# Designing a minibinder against a YwqK family antitoxin

The target is the YwqK family antitoxin of a toxin-antitoxin system from *Helicobacter trogontum*.

Target sequence: MRNLTKLICGAFILYTTSYADGLKECKGKEDKIKGCIEIRYNEEDLGEGTIVKERYEAPYKNGVKEGIERKYSGYDGGEYLSAETPYKNGKKEGIEKQYHPDESLFIESLYTNDKREGITKFYYENGNLWRELPFKDDELNGVLIEYYENENLQKETPLKNGKIEGIAKEYHKNGNLLAETLYKNNEKESIAKIYRENGSLTASITYQNDKAIEGKCSNGKALTRAHLHNIENNGGSIDEICN

Starting minibinder, the first baseline: MVKKLPIFKMMQIALKLFEFPDDIGGPYRTPTKEDRKEYFKIKKELKELLSKGASDEELEEVVEKAEELLKRLQ

Computed backbone of the complex, before any changes:
């Protein structure tokens, strides 16, 4: 649509378009060798008056993607920058950024040679870090870290070969330890220790093959099977039981 | 007994969903028009939930739909 045409009597106005990298739009194979931007569109009608639109601006040089590909997303007439993906020699290389609709940072993914390597970060809309996912060769490997919205540590989960392996730690919102739980091959094992917000021990629960087989309050009171079942399956409060 | 997906697997499924269709040359087949419509619907819903910091419980249903779609696209 030529908006200036509405203001100017009878004349066509020629536009010179340049995109984020100062490149012109690709018009043929030779342009992708010399340098150009390829524009792609996706549009899907989801029904009930909702239409999703995505526009990609992909830079090319030497016949392959080279530079930052930008994605714009929108619903019902608006759009926002939703992703920036760095390419080198046709492969993802560097930090890919994805954005919330207000264009604040949503996800950062580190790529080497088209594969996730290192830490992928998720952010709350308020800009605080939410989750850190450790990748090696596109696989989760290392310590997954979760944060409360107040930026305090919430959980640390050790991952090896896509499974929980080692001691998982959970924290109260005030930063004090909430729980330590040993895992072997995704299964809870041995003694898990549960703590109050003030740092004092509340209870110990013994696991065998992911099953709670016994538990004890720090005051010596034994946990019943009903207590353990409610804690594991129904959100039962250890503080209510052990106080 | 149906076991809930751990959060790290749910986050992997979310990342996989957000990469499609940029990852068309990967393990997924070319989607039908109905698959594409479902994909964009689930992606929109999942992004909205993740953007507001939805709880693991709030994410489960959408992530299950995403996993089923991704399996169908293999």
């Amino acid at each position: 649509m030529r908006n200036l045409t509405k203001l100017i009597c009878g004349a066509f106005i020629l536009y010179t378009t340049s995109y984020a990298d100062g490149l012109k739009e690709c018009k043929g194979k030779e342009d992708k060798i010399k340098g150009c931007i390829e524009i792609r569109y996706n549009e899907e009608d989801l029904g009930e008056g909702t239409i999703v639109k995505e526009r990609y601006e992909a830079p090319y040089k030497n016949g392959v993607k080279e530079g930052i590909e930008r994605k714009y997303s929108g619903y019902d007439g608006g759009e926002y920058l939703s992703a920036e993906t760095p390419y080198k020699n046709g492969k993802k290389e560097g930090i890919e950024k994805q954005y919330h609709p207000d264009e604040s940072l949503f996800i950062e993914s580190l790529y080497t040679n088209d594969k996730r390597e290192g830490i992928t970060k998720f952010y709350y809309e308020n800009g605080n870090l939410w989750r850190e996912l450790p990748f090696k060769d596109d696989e989760l490997n290392g310590v997954l870290i979760e944060y409360y919205e107040n930026e305090n540590l919430q959980k640390e989960t050790p991952l090896k070969n896509g499974k929980i392996e080692g001691i998982a730690k959970e924290y109260h919102k005030n930063g004090n330890l909430l729980a330590e739980t040993l895992y072997k091959n995704n299964e809870k094992e041995s003694i898990a220790k549960i703590y109050r917000e003030n740092g004092s021990l509340t209870a110990s629960i013994t696991y065998q093959n992911d099953k709670a087989i016994e538990g004890k309050c720090s005051n010596g009171k034994a946990l019943t099977r009903a207590h353990l079942h409610n804690i594991e399956n129904n959100g039962g409060s250890i503080d209510e039981i052990c106080n | 007994m149906v076991k809930k997906l751990p959060i790290f697997k749910m986050m992997q499924i979310a990342l996989k969903l957000f990469e499609f269709p940029d990852d068309i040359g990967g393990p997924y087949r070319t989607p039908t028009k109905e698959d594409r419509k479902e994909y964009f619907k689930i992606k929109k819903e999942l992004k909205e939930l993740l953007s507001k910091g939805a709880s693991d419980e709030e994410l489960e249903e959408v992530v299950e739909k995403a996993e089923e779609l991704l399996k169908r696209l293999q």

Every structure and every binding outcome on this page is computed; they reflect how good the interface is predicted to be, and no experiment stands behind them.

## 1. Gln12 to Ile, Leu15 to Gln, Ser51 to Tyr

As a result of Gln12 to Ile, Leu15 to Gln and Ser51 to Tyr, predicted affinity toward the target is lost, by a wide margin. The starting design stays the baseline. In it, Leu15 on helix 1 nestles among the target's Ile107, Arg116, Thr120, Phe122 and Phe135, while Gln12 touches the target's Leu140. Ser51, on helix 2, hydrogen-bonds to the target's His100 and touches its Glu125. The model finds no trustworthy placement for the candidate, so its new contacts can't be read. A likely contributor is polar Gln15 facing a largely greasy pocket, though the edits came together.

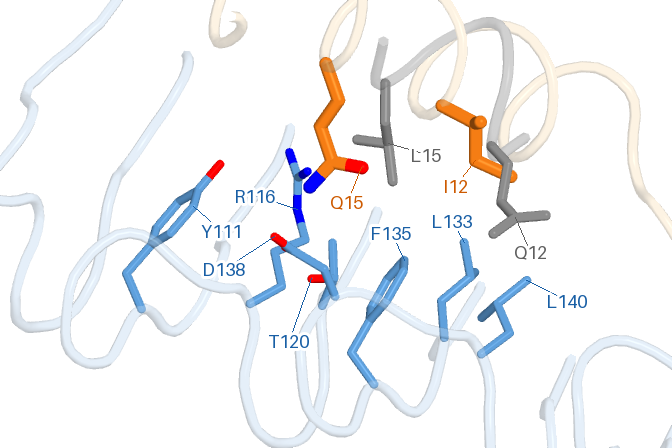
Close-up of Leu15 to Gln and Gln12 to Ile laid onto the earlier design's pose, with the old side chains gray, the new ones orange, and target residues including Arg116, Thr120, Phe135 and Leu140 blue. Each close-up shows one of several predicted models, with close polar atoms joined by dashes; the text counts only contacts that most of the models share.

## 2. Leu15 to Ile, Glu19 to Asp, Lys41 to Phe

Consequence of Leu15 to Ile, Glu19 to Asp and Lys41 to Phe: weakened binding, according to the prediction. The baseline is unchanged. Ile15 still meets the target's Arg116, Phe122 and Phe135 but loses Ile107 and Thr120. On the same helix, Asp19 keeps the salt bridge with the target's Arg116 and drops the hydrogen bond to its Tyr111, perhaps because Asp is shorter than Glu. Phe41, on helix 2, has no steady contact where Lys41 touched the target's Leu46. Nearby, the binder's Lys43 also loses its salt bridge with the target's Glu54.

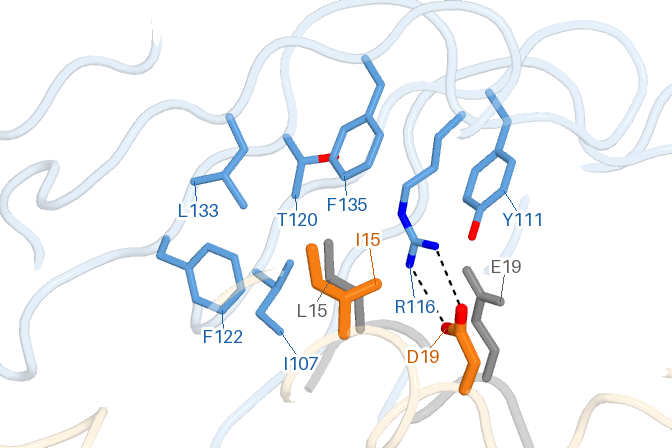
Close-up of Leu15 to Ile and Glu19 to Asp, with the target's Ile107, Tyr111, Arg116, Thr120 and Phe122 among the residues drawn.

## 3. Phe8 to Ile, Lys33 to Met, Lys37 to Leu

Affinity annotation (Phe8 to Ile, Lys33 to Met, Lys37 to Leu): a large predicted decline from the baseline, which therefore stands. Phe8, near the start of helix 1, lies against the target's Leu140, Leu159 and Ile164; Ile8 keeps the two leucines and trades Ile164 for Lys163. On helix 2, Met33 reaches the target's Leu46, and Leu37 adds Glu48 and Thr50 to the Leu46 contact that Lys37 had. These local gains don't explain the drop. The whole pose shifts, however, and the binder's Leu15, Phe40 and Lys41 each lose a contact.

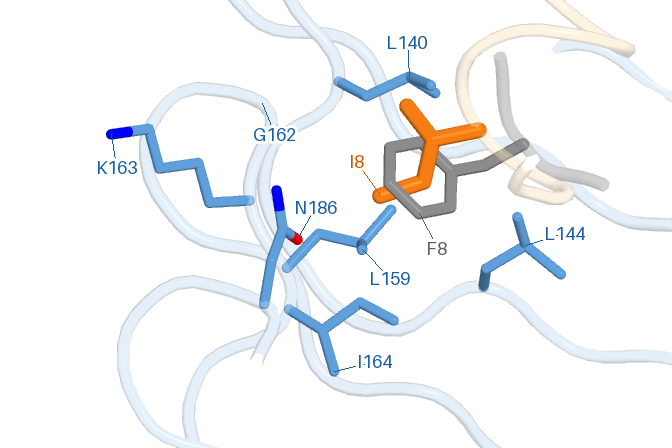
Close-up of Phe8 to Ile, with the target's Leu140, Leu159, Lys163 and Ile164 among the residues drawn.

## 4. Leu15 to Glu, Phe18 to Val, Glu19 to Asp

Leu15 to Glu, Phe18 to Val and Glu19 to Asp may render the binder, relative to the baseline, far less potent at binding the target, by the model's reckoning. Nothing is carried forward. All three edits sit on helix 1. In the baseline, Phe18 rests on the target's Phe106 and Ile107, next to the Leu15 pocket, and Glu19 pairs with the target's Arg116. No reliable pose emerges for the candidate. Putting a charge at position 15, beside the target's Phe122 and Phe135, is a plausible part of the trouble.

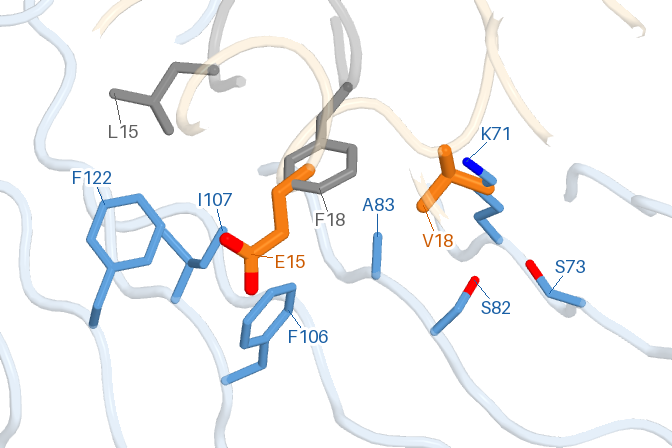
Close-up of Leu15 to Glu and Phe18 to Val laid onto the earlier design's pose, with the target's Phe106, Ile107 and Phe122 among the residues drawn.

## 5. Ile7 to Leu, Phe8 to Leu, Lys43 to Ile

The Ile7 to Leu, Phe8 to Leu, Lys43 to Ile mutant should, on the predictions, bind the target much less avidly than the baseline, which is kept. On helix 1, Ile7 lies against the target's Arg131 and Phe8 against its Leu140, Leu159 and Ile164. On helix 2, Lys43 forms a salt bridge with the target's Glu54, though the target's Lys71, of like charge, is close by. The candidate's own contacts are too uncertain to describe. Ile43 can't make that salt bridge, and Leu8 has no aromatic ring; either may matter.

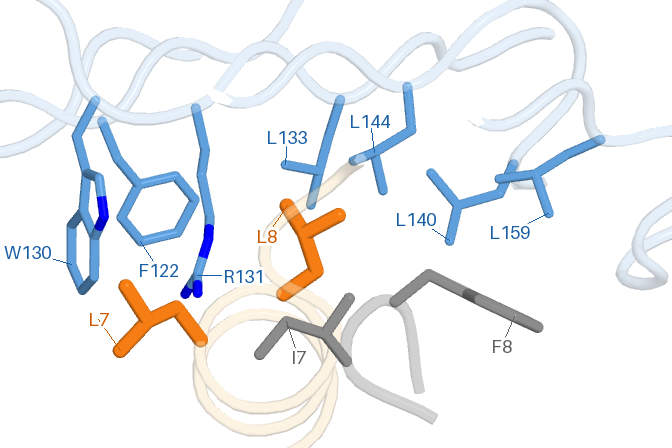
Close-up of Phe8 to Leu and Ile7 to Leu laid onto the earlier design's pose, with the target's Arg131, Leu140 and Leu159 among the residues drawn.

## 6. Phe8 to Tyr, Glu19 to Pro, Arg36 to Pro

Carrying Phe8 to Tyr, Glu19 to Pro and Arg36 to Pro, the binder is probably a much weaker binder than the baseline, as modelled. The starting design remains in place. Glu19 serves the target's Tyr111 and Arg116 from helix 1; Arg36, on helix 2, hydrogen-bonds to the target's Asn42 and pairs with its Glu44. Proline can do neither job, and it tends to disrupt helices, which may be why the model can't place this candidate. Tyr8 keeps an aromatic ring, but its own effect can't be separated out.

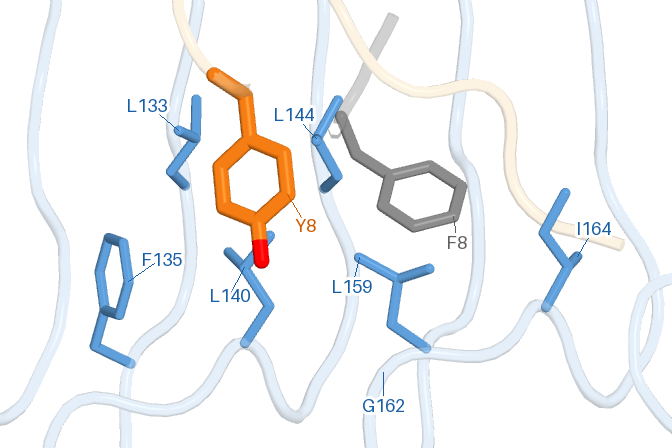
Close-up of Phe8 to Tyr laid onto the earlier design's pose, with the target's Leu140, Leu159 and Ile164 among the residues drawn.

## 7. Leu15 to Met, Lys33 to Gln, Ala54 to Asn

As a result of Leu15 to Met, Lys33 to Gln and Ala54 to Asn, affinity toward the target is expected to be lost, and heavily. The baseline doesn't move. Met15 holds on to the target's Arg116 and Phe122 but gives up Ile107, Thr120 and Phe135. Gln33 has no steady contact, where Lys33 had only a glancing one with the target's Glu44. In the loop after helix 2, residue 54 grazes the target's Trp130 before and after. The binder also loses Glu19's hydrogen bond to the target's Tyr111 and Asp56's salt bridge with its Arg131. Met is greasy too, so the fit at position 15 seems to depend on shape as well.

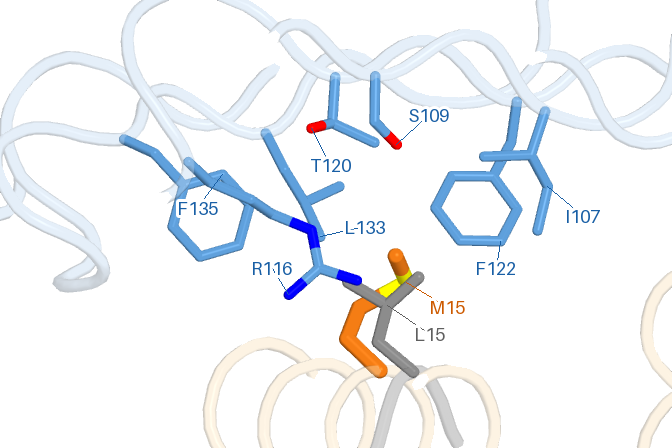
Close-up of Leu15 to Met, with the target's Ile107, Arg116, Thr120, Phe122 and Phe135 among the residues drawn.

## 8. Leu15 to Tyr, Lys41 to Val, Asp56 to Gln

Consequence of Leu15 to Tyr, Lys41 to Val and Asp56 to Gln: strongly weakened binding, as predicted. The starting design is still the one to beat. Asp56, at the start of helix 3, makes a salt bridge with the target's Arg131, and neutral Gln can't replace that charge pairing. Tyr15 is bulkier than the leucine it replaces, which may be too much for the pocket around the target's Thr120 and Phe122. The model gives no dependable pose, so neither idea can be checked against contacts.

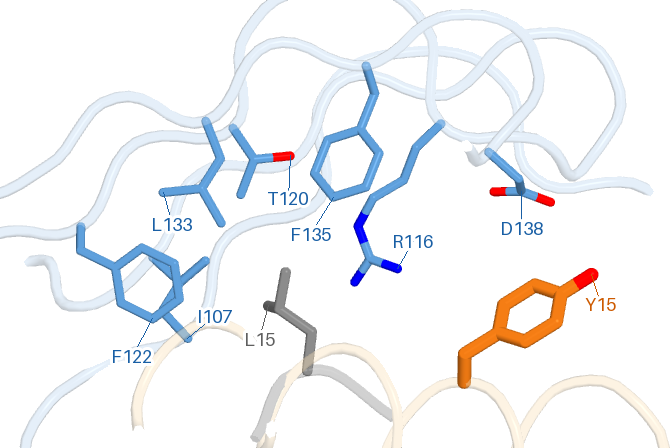
Close-up of Leu15 to Tyr laid onto the earlier design's pose, with the target's Ile107, Arg116, Thr120, Phe122 and Phe135 among the residues drawn.

## 9. Phe18 to Met, Lys41 to Thr, Asp56 to Phe

Affinity annotation (Phe18 to Met, Lys41 to Thr, Asp56 to Phe): a large decline from the baseline, as computed, so none of the edits is kept. Phe18 covers the target's Phe106 and Ile107 from helix 1, Lys41 touches the target's Leu46 from helix 2, and Asp56 pairs with the target's Arg131. The candidate's placement is unreliable. Met18 is greasy but not aromatic, and Phe56 has no charge to offer Arg131; both changes could cost something here.

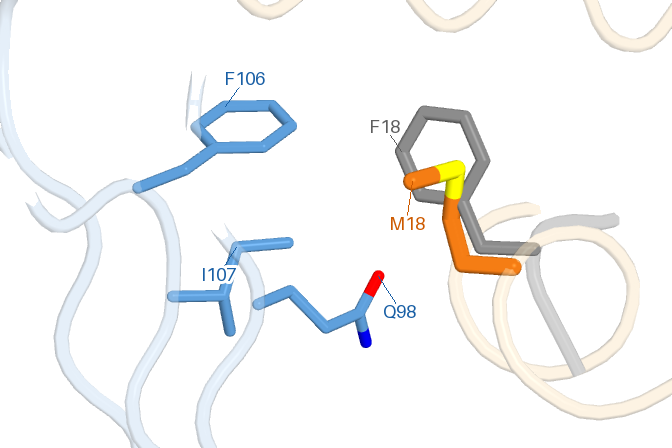
Close-up of Phe18 to Met, with the target's Gln98, Phe106 and Ile107 drawn.

## 10. Gln12 to Met, Phe40 to Met, Ser51 to Asp

Gln12 to Met, Phe40 to Met and Ser51 to Asp may render the binder, relative to the baseline, far less potent at binding the target, the predictions suggest. The baseline carries on unaltered. Phe40, on helix 2, spreads over the target's Glu44, Val52 and Glu54. Ser51, near the end of that helix, touches the target's Glu125, so an Asp there would bring negative charge near negative charge. That is one possible cost. With no credible pose, the contacts can't settle it.

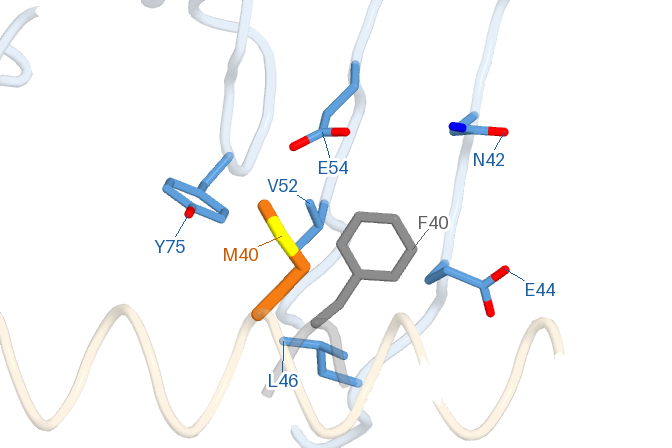
Close-up of Phe40 to Met laid onto the earlier design's pose, with the target's Glu44, Val52 and Glu54 among the residues drawn.

## 11. Phe40 to Leu, Lys41 to Arg, Ser51 to Glu

The Phe40 to Leu, Lys41 to Arg, Ser51 to Glu mutant should bind the target far less avidly than the baseline, if the model is right. The starting design is retained. Leu40 lacks the ring that Phe40 lays against the target's Val52 and its acidic neighbors, and Glu51 puts a negative charge near the target's Glu125. Arg41 keeps the positive charge of Lys41. The candidate can't be placed with any assurance, so the loss can't be assigned to one edit.

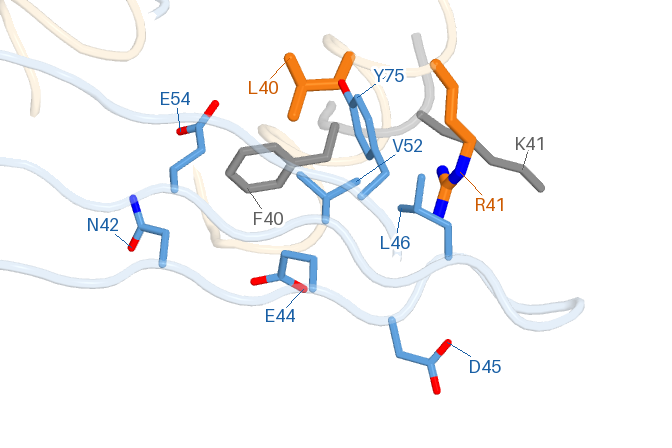
Close-up of Phe40 to Leu and Lys41 to Arg laid onto the earlier design's pose, with the target's Glu44, Leu46, Val52 and Glu54 among the residues drawn.

## 12. Ile7 to Val, Pro31 to Leu, Phe40 to Tyr

Carrying Ile7 to Val, Pro31 to Leu and Phe40 to Tyr, the binder is probably a stronger binder than the baseline, by prediction. All three edits are carried forward as the new baseline. Val7 only grazes the target's Arg131 and Glu146, and residue 31, in the loop before helix 2, has no steady contact either way. Tyr40 stays on the target's Val52 but leaves Glu44 and Glu54. Around it, the binder's Lys33 and Arg36 now reach the target's Leu46, and Lys37 gains a salt bridge with its Glu48, while Lys41 and Lys44 each lose a contact. Tyr keeps the ring and adds polarity, which may suit this mixed patch.

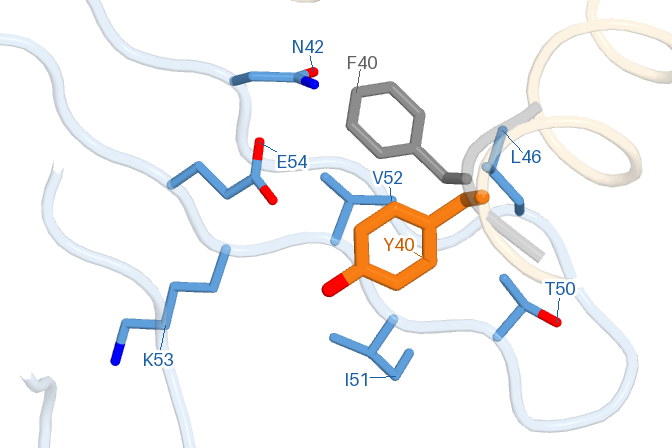
Close-up of Phe40 to Tyr, with the target's Asn42, Leu46, Val52 and Glu54 among the residues drawn.

## 13. Lys9 to Glu, Lys44 to Ile, Ser51 to Tyr

As a result of Lys9 to Glu, Lys44 to Ile and Ser51 to Tyr, affinity toward the target is predicted to be neither gained nor lost. The baseline from candidate 12 stays. Tyr51 touches the target's His100 and Glu125 and hydrogen-bonds to its Asp102 and Ser104. Ile44, also on helix 2, finds the target's Tyr75, while residue 9 on helix 1 has no steady contact before or after. Against this, the binder's Lys33 and Arg36 lose the target's Leu46, and Lys37 loses its salt bridge with Glu48. Gains and losses may roughly cancel.

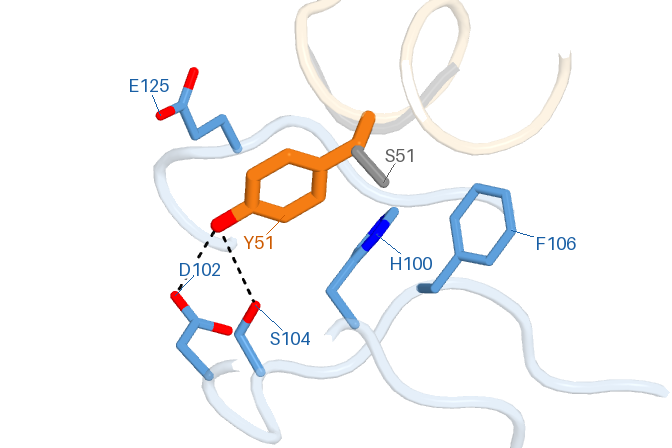
Close-up of Ser51 to Tyr, with the target's His100, Asp102, Ser104, Phe106 and Glu125 drawn.

## 14. Lys33 to Gln, Lys43 to Pro, Leu50 to Ile

Consequence of Lys33 to Gln, Lys43 to Pro and Leu50 to Ile: much weakened binding, as modelled. The baseline is untouched. All three positions are on helix 2, where Lys33 touches the target's Leu46, Lys43 pairs with its Glu54, and Leu50 rests on its Phe106 and Trp130. Pro43 loses the charge and is likely to disturb the helix. That could account for the absence of a believable pose, though Ile50 and Gln33 can't be cleared.

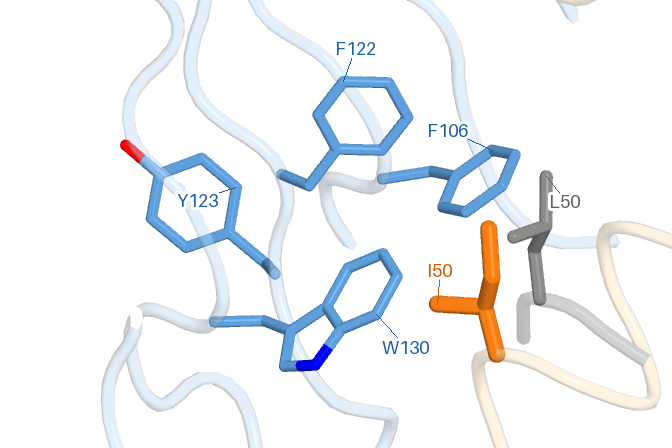
Close-up of Leu50 to Ile, with the target's Phe106, Phe122, Tyr123 and Trp130 drawn.

## 15. Lys9 to Glu, Ser51 to Tyr, Gly53 to Ala

Affinity annotation (Lys9 to Glu, Ser51 to Tyr, Gly53 to Ala): a predicted improvement over the baseline. These edits join the three from candidate 12 in a new baseline. Tyr51 now lies against the target's His100, Pro101 and Phe106, a larger surface than Ser51 could cover. Ala53, in the loop after helix 2, settles on the target's Tyr124 and Trp130, which Gly53 only brushed. Glu9 makes a slight contact with the target's Asn186. In exchange, the binder's Lys47 loses its contacts with the target's Tyr80, Tyr99 and Phe106. Added nonpolar contact may outweigh that loss, but the edits aren't separated.

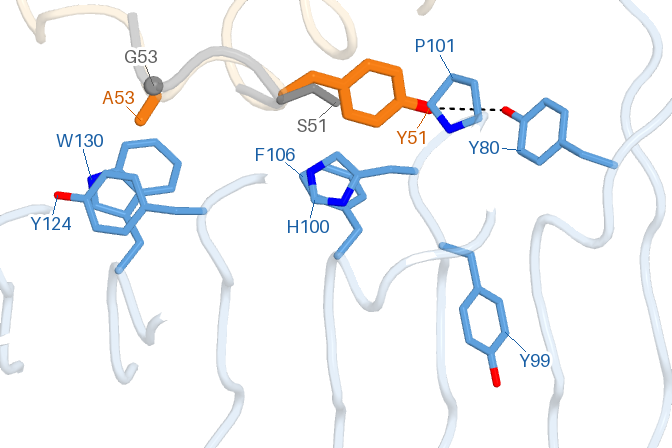
Close-up of Ser51 to Tyr and Gly53 to Ala, with the target's His100, Pro101, Phe106, Tyr124 and Trp130 among the residues drawn.

## 16. Val7 to Ser, Phe8 to Ile, Lys37 to Phe

Val7 to Ser, Phe8 to Ile and Lys37 to Phe may render the binder, relative to the baseline, far less potent at binding the target, on the computed evidence. The baseline from candidate 15 holds. Ile8 keeps the target's Leu159 and Ile164 and picks up Leu144 and Thr157, but leaves Leu140, Gly162 and Lys163. Phe37 still covers the target's Leu46, Glu48 and Thr50, yet it can't form the salt bridge Lys37 had with Glu48. The binder's Lys41 and Lys43 lose salt bridges too. Less charge pairing with this acidic edge may be part of the cost.

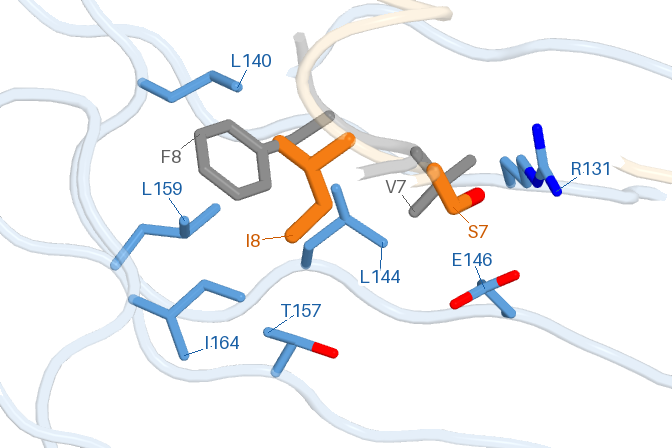
Close-up of Phe8 to Ile and Val7 to Ser, with the target's Arg131, Leu140, Leu144, Leu159 and Ile164 among the residues drawn.

## 17. Glu19 to Trp, Lys43 to Glu, Tyr51 to Leu

The Glu19 to Trp, Lys43 to Glu, Tyr51 to Leu mutant should bind the target far less avidly than the baseline, according to the model. No edit is adopted. Trp19 has no charge for the target's Arg116, and Glu43 would set a negative charge near the target's Glu54, where Lys43 made a salt bridge. Leu51 gives up the aromatic ring that met the target's His100, Pro101 and Phe106. The charge changes are the likeliest suspects, but the model offers no firm pose to test them.

## 18. Tyr28 to Phe, Arg29 to Gly, Lys43 to Ala

Carrying Tyr28 to Phe, Arg29 to Gly and Lys43 to Ala, the binder is probably no different a binder from the baseline, as predicted. The baseline is left as it was. In the loop between helices 1 and 2, Phe28 settles on the target's Asn42, while Gly29 loses Arg29's hydrogen bond to that same residue. Ala43 gives up the salt bridge with the target's Glu54, but also removes a positive charge from near its Lys71. Elsewhere, the binder's Asp22 gains a salt bridge with the target's Lys92 and Lys37 loses its own with Glu48. These changes may balance out.

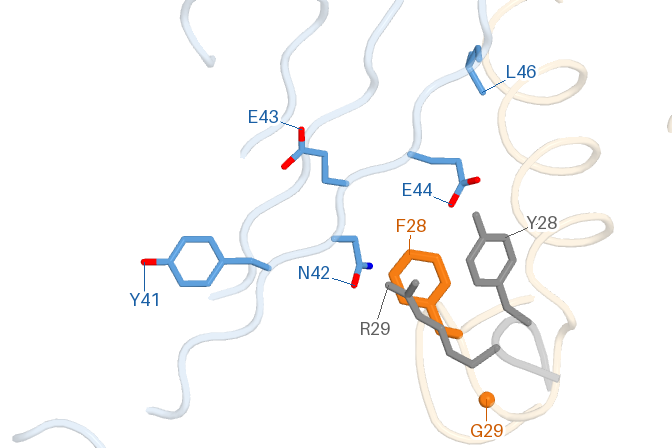
Close-up of Tyr28 to Phe and Arg29 to Gly, with the target's Asn42, Glu44 and Leu46 among the residues drawn.

## The best design

The best design overall is candidate 15, predicted to bind better than the start. It carries Ile7 to Val, Lys9 to Glu, Pro31 to Leu, Phe40 to Tyr, Ser51 to Tyr and Gly53 to Ala.

Final sequence: MVKKLPVFEMMQIALKLFEFPDDIGGPYRTLTKEDRKEYYKIKKELKELLYKAASDEELEEVVEKAEELLKRLQ

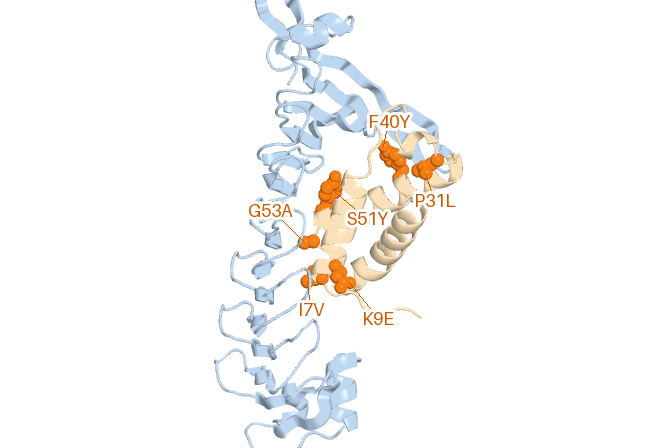
The whole final complex, with the target pale blue, the binder pale orange, and the side chains that differ from the start shown as orange spheres.

## What this target wants from a binder

The predictions favor a greasy face on helix 1. Phe8 sits against the target's Leu140, Leu159 and Ile164, Leu15 against its Thr120, Phe122 and Phe135, and Phe18 against its Phe106 and Ile107. Every replacement tried at these three positions came with a predicted loss, including other greasy side chains, so keeping Phe, Leu and Phe is the safer choice. Each was tested alongside other edits, so the evidence is suggestive rather than clean.

Charge matters around that face. Glu19 suits the target's Tyr111 and Arg116, and Asp56 suits its Arg131; no candidate that changed either one held its ground. On helix 2, Arg36 and Lys37 answer the target's Glu44 and Glu48. Lys43 pairs with Glu54 but looks less essential: Ala was tolerated there in one combination, while Ile, Pro and Glu appeared in candidates that fell far.

Position 40 favors Tyr, in the one combination that tried it, while Met and Leu appeared in losing sets. Position 51 accepts Tyr, which reaches the target's His100; Asp, Glu and Leu all came with large losses. Tyr51 did not help in every combination, so its value seems to depend on its partners. Ala53 and Leu50 add contact with the target's Trp130, though neither has been tested alone.

What to avoid, on these predictions, is polar or charged residues in the Leu15 pocket, negative charge facing the target's acidic residues, and proline within the helices. Extra local contacts are no guarantee either: some candidates gained them and were still predicted to bind worse.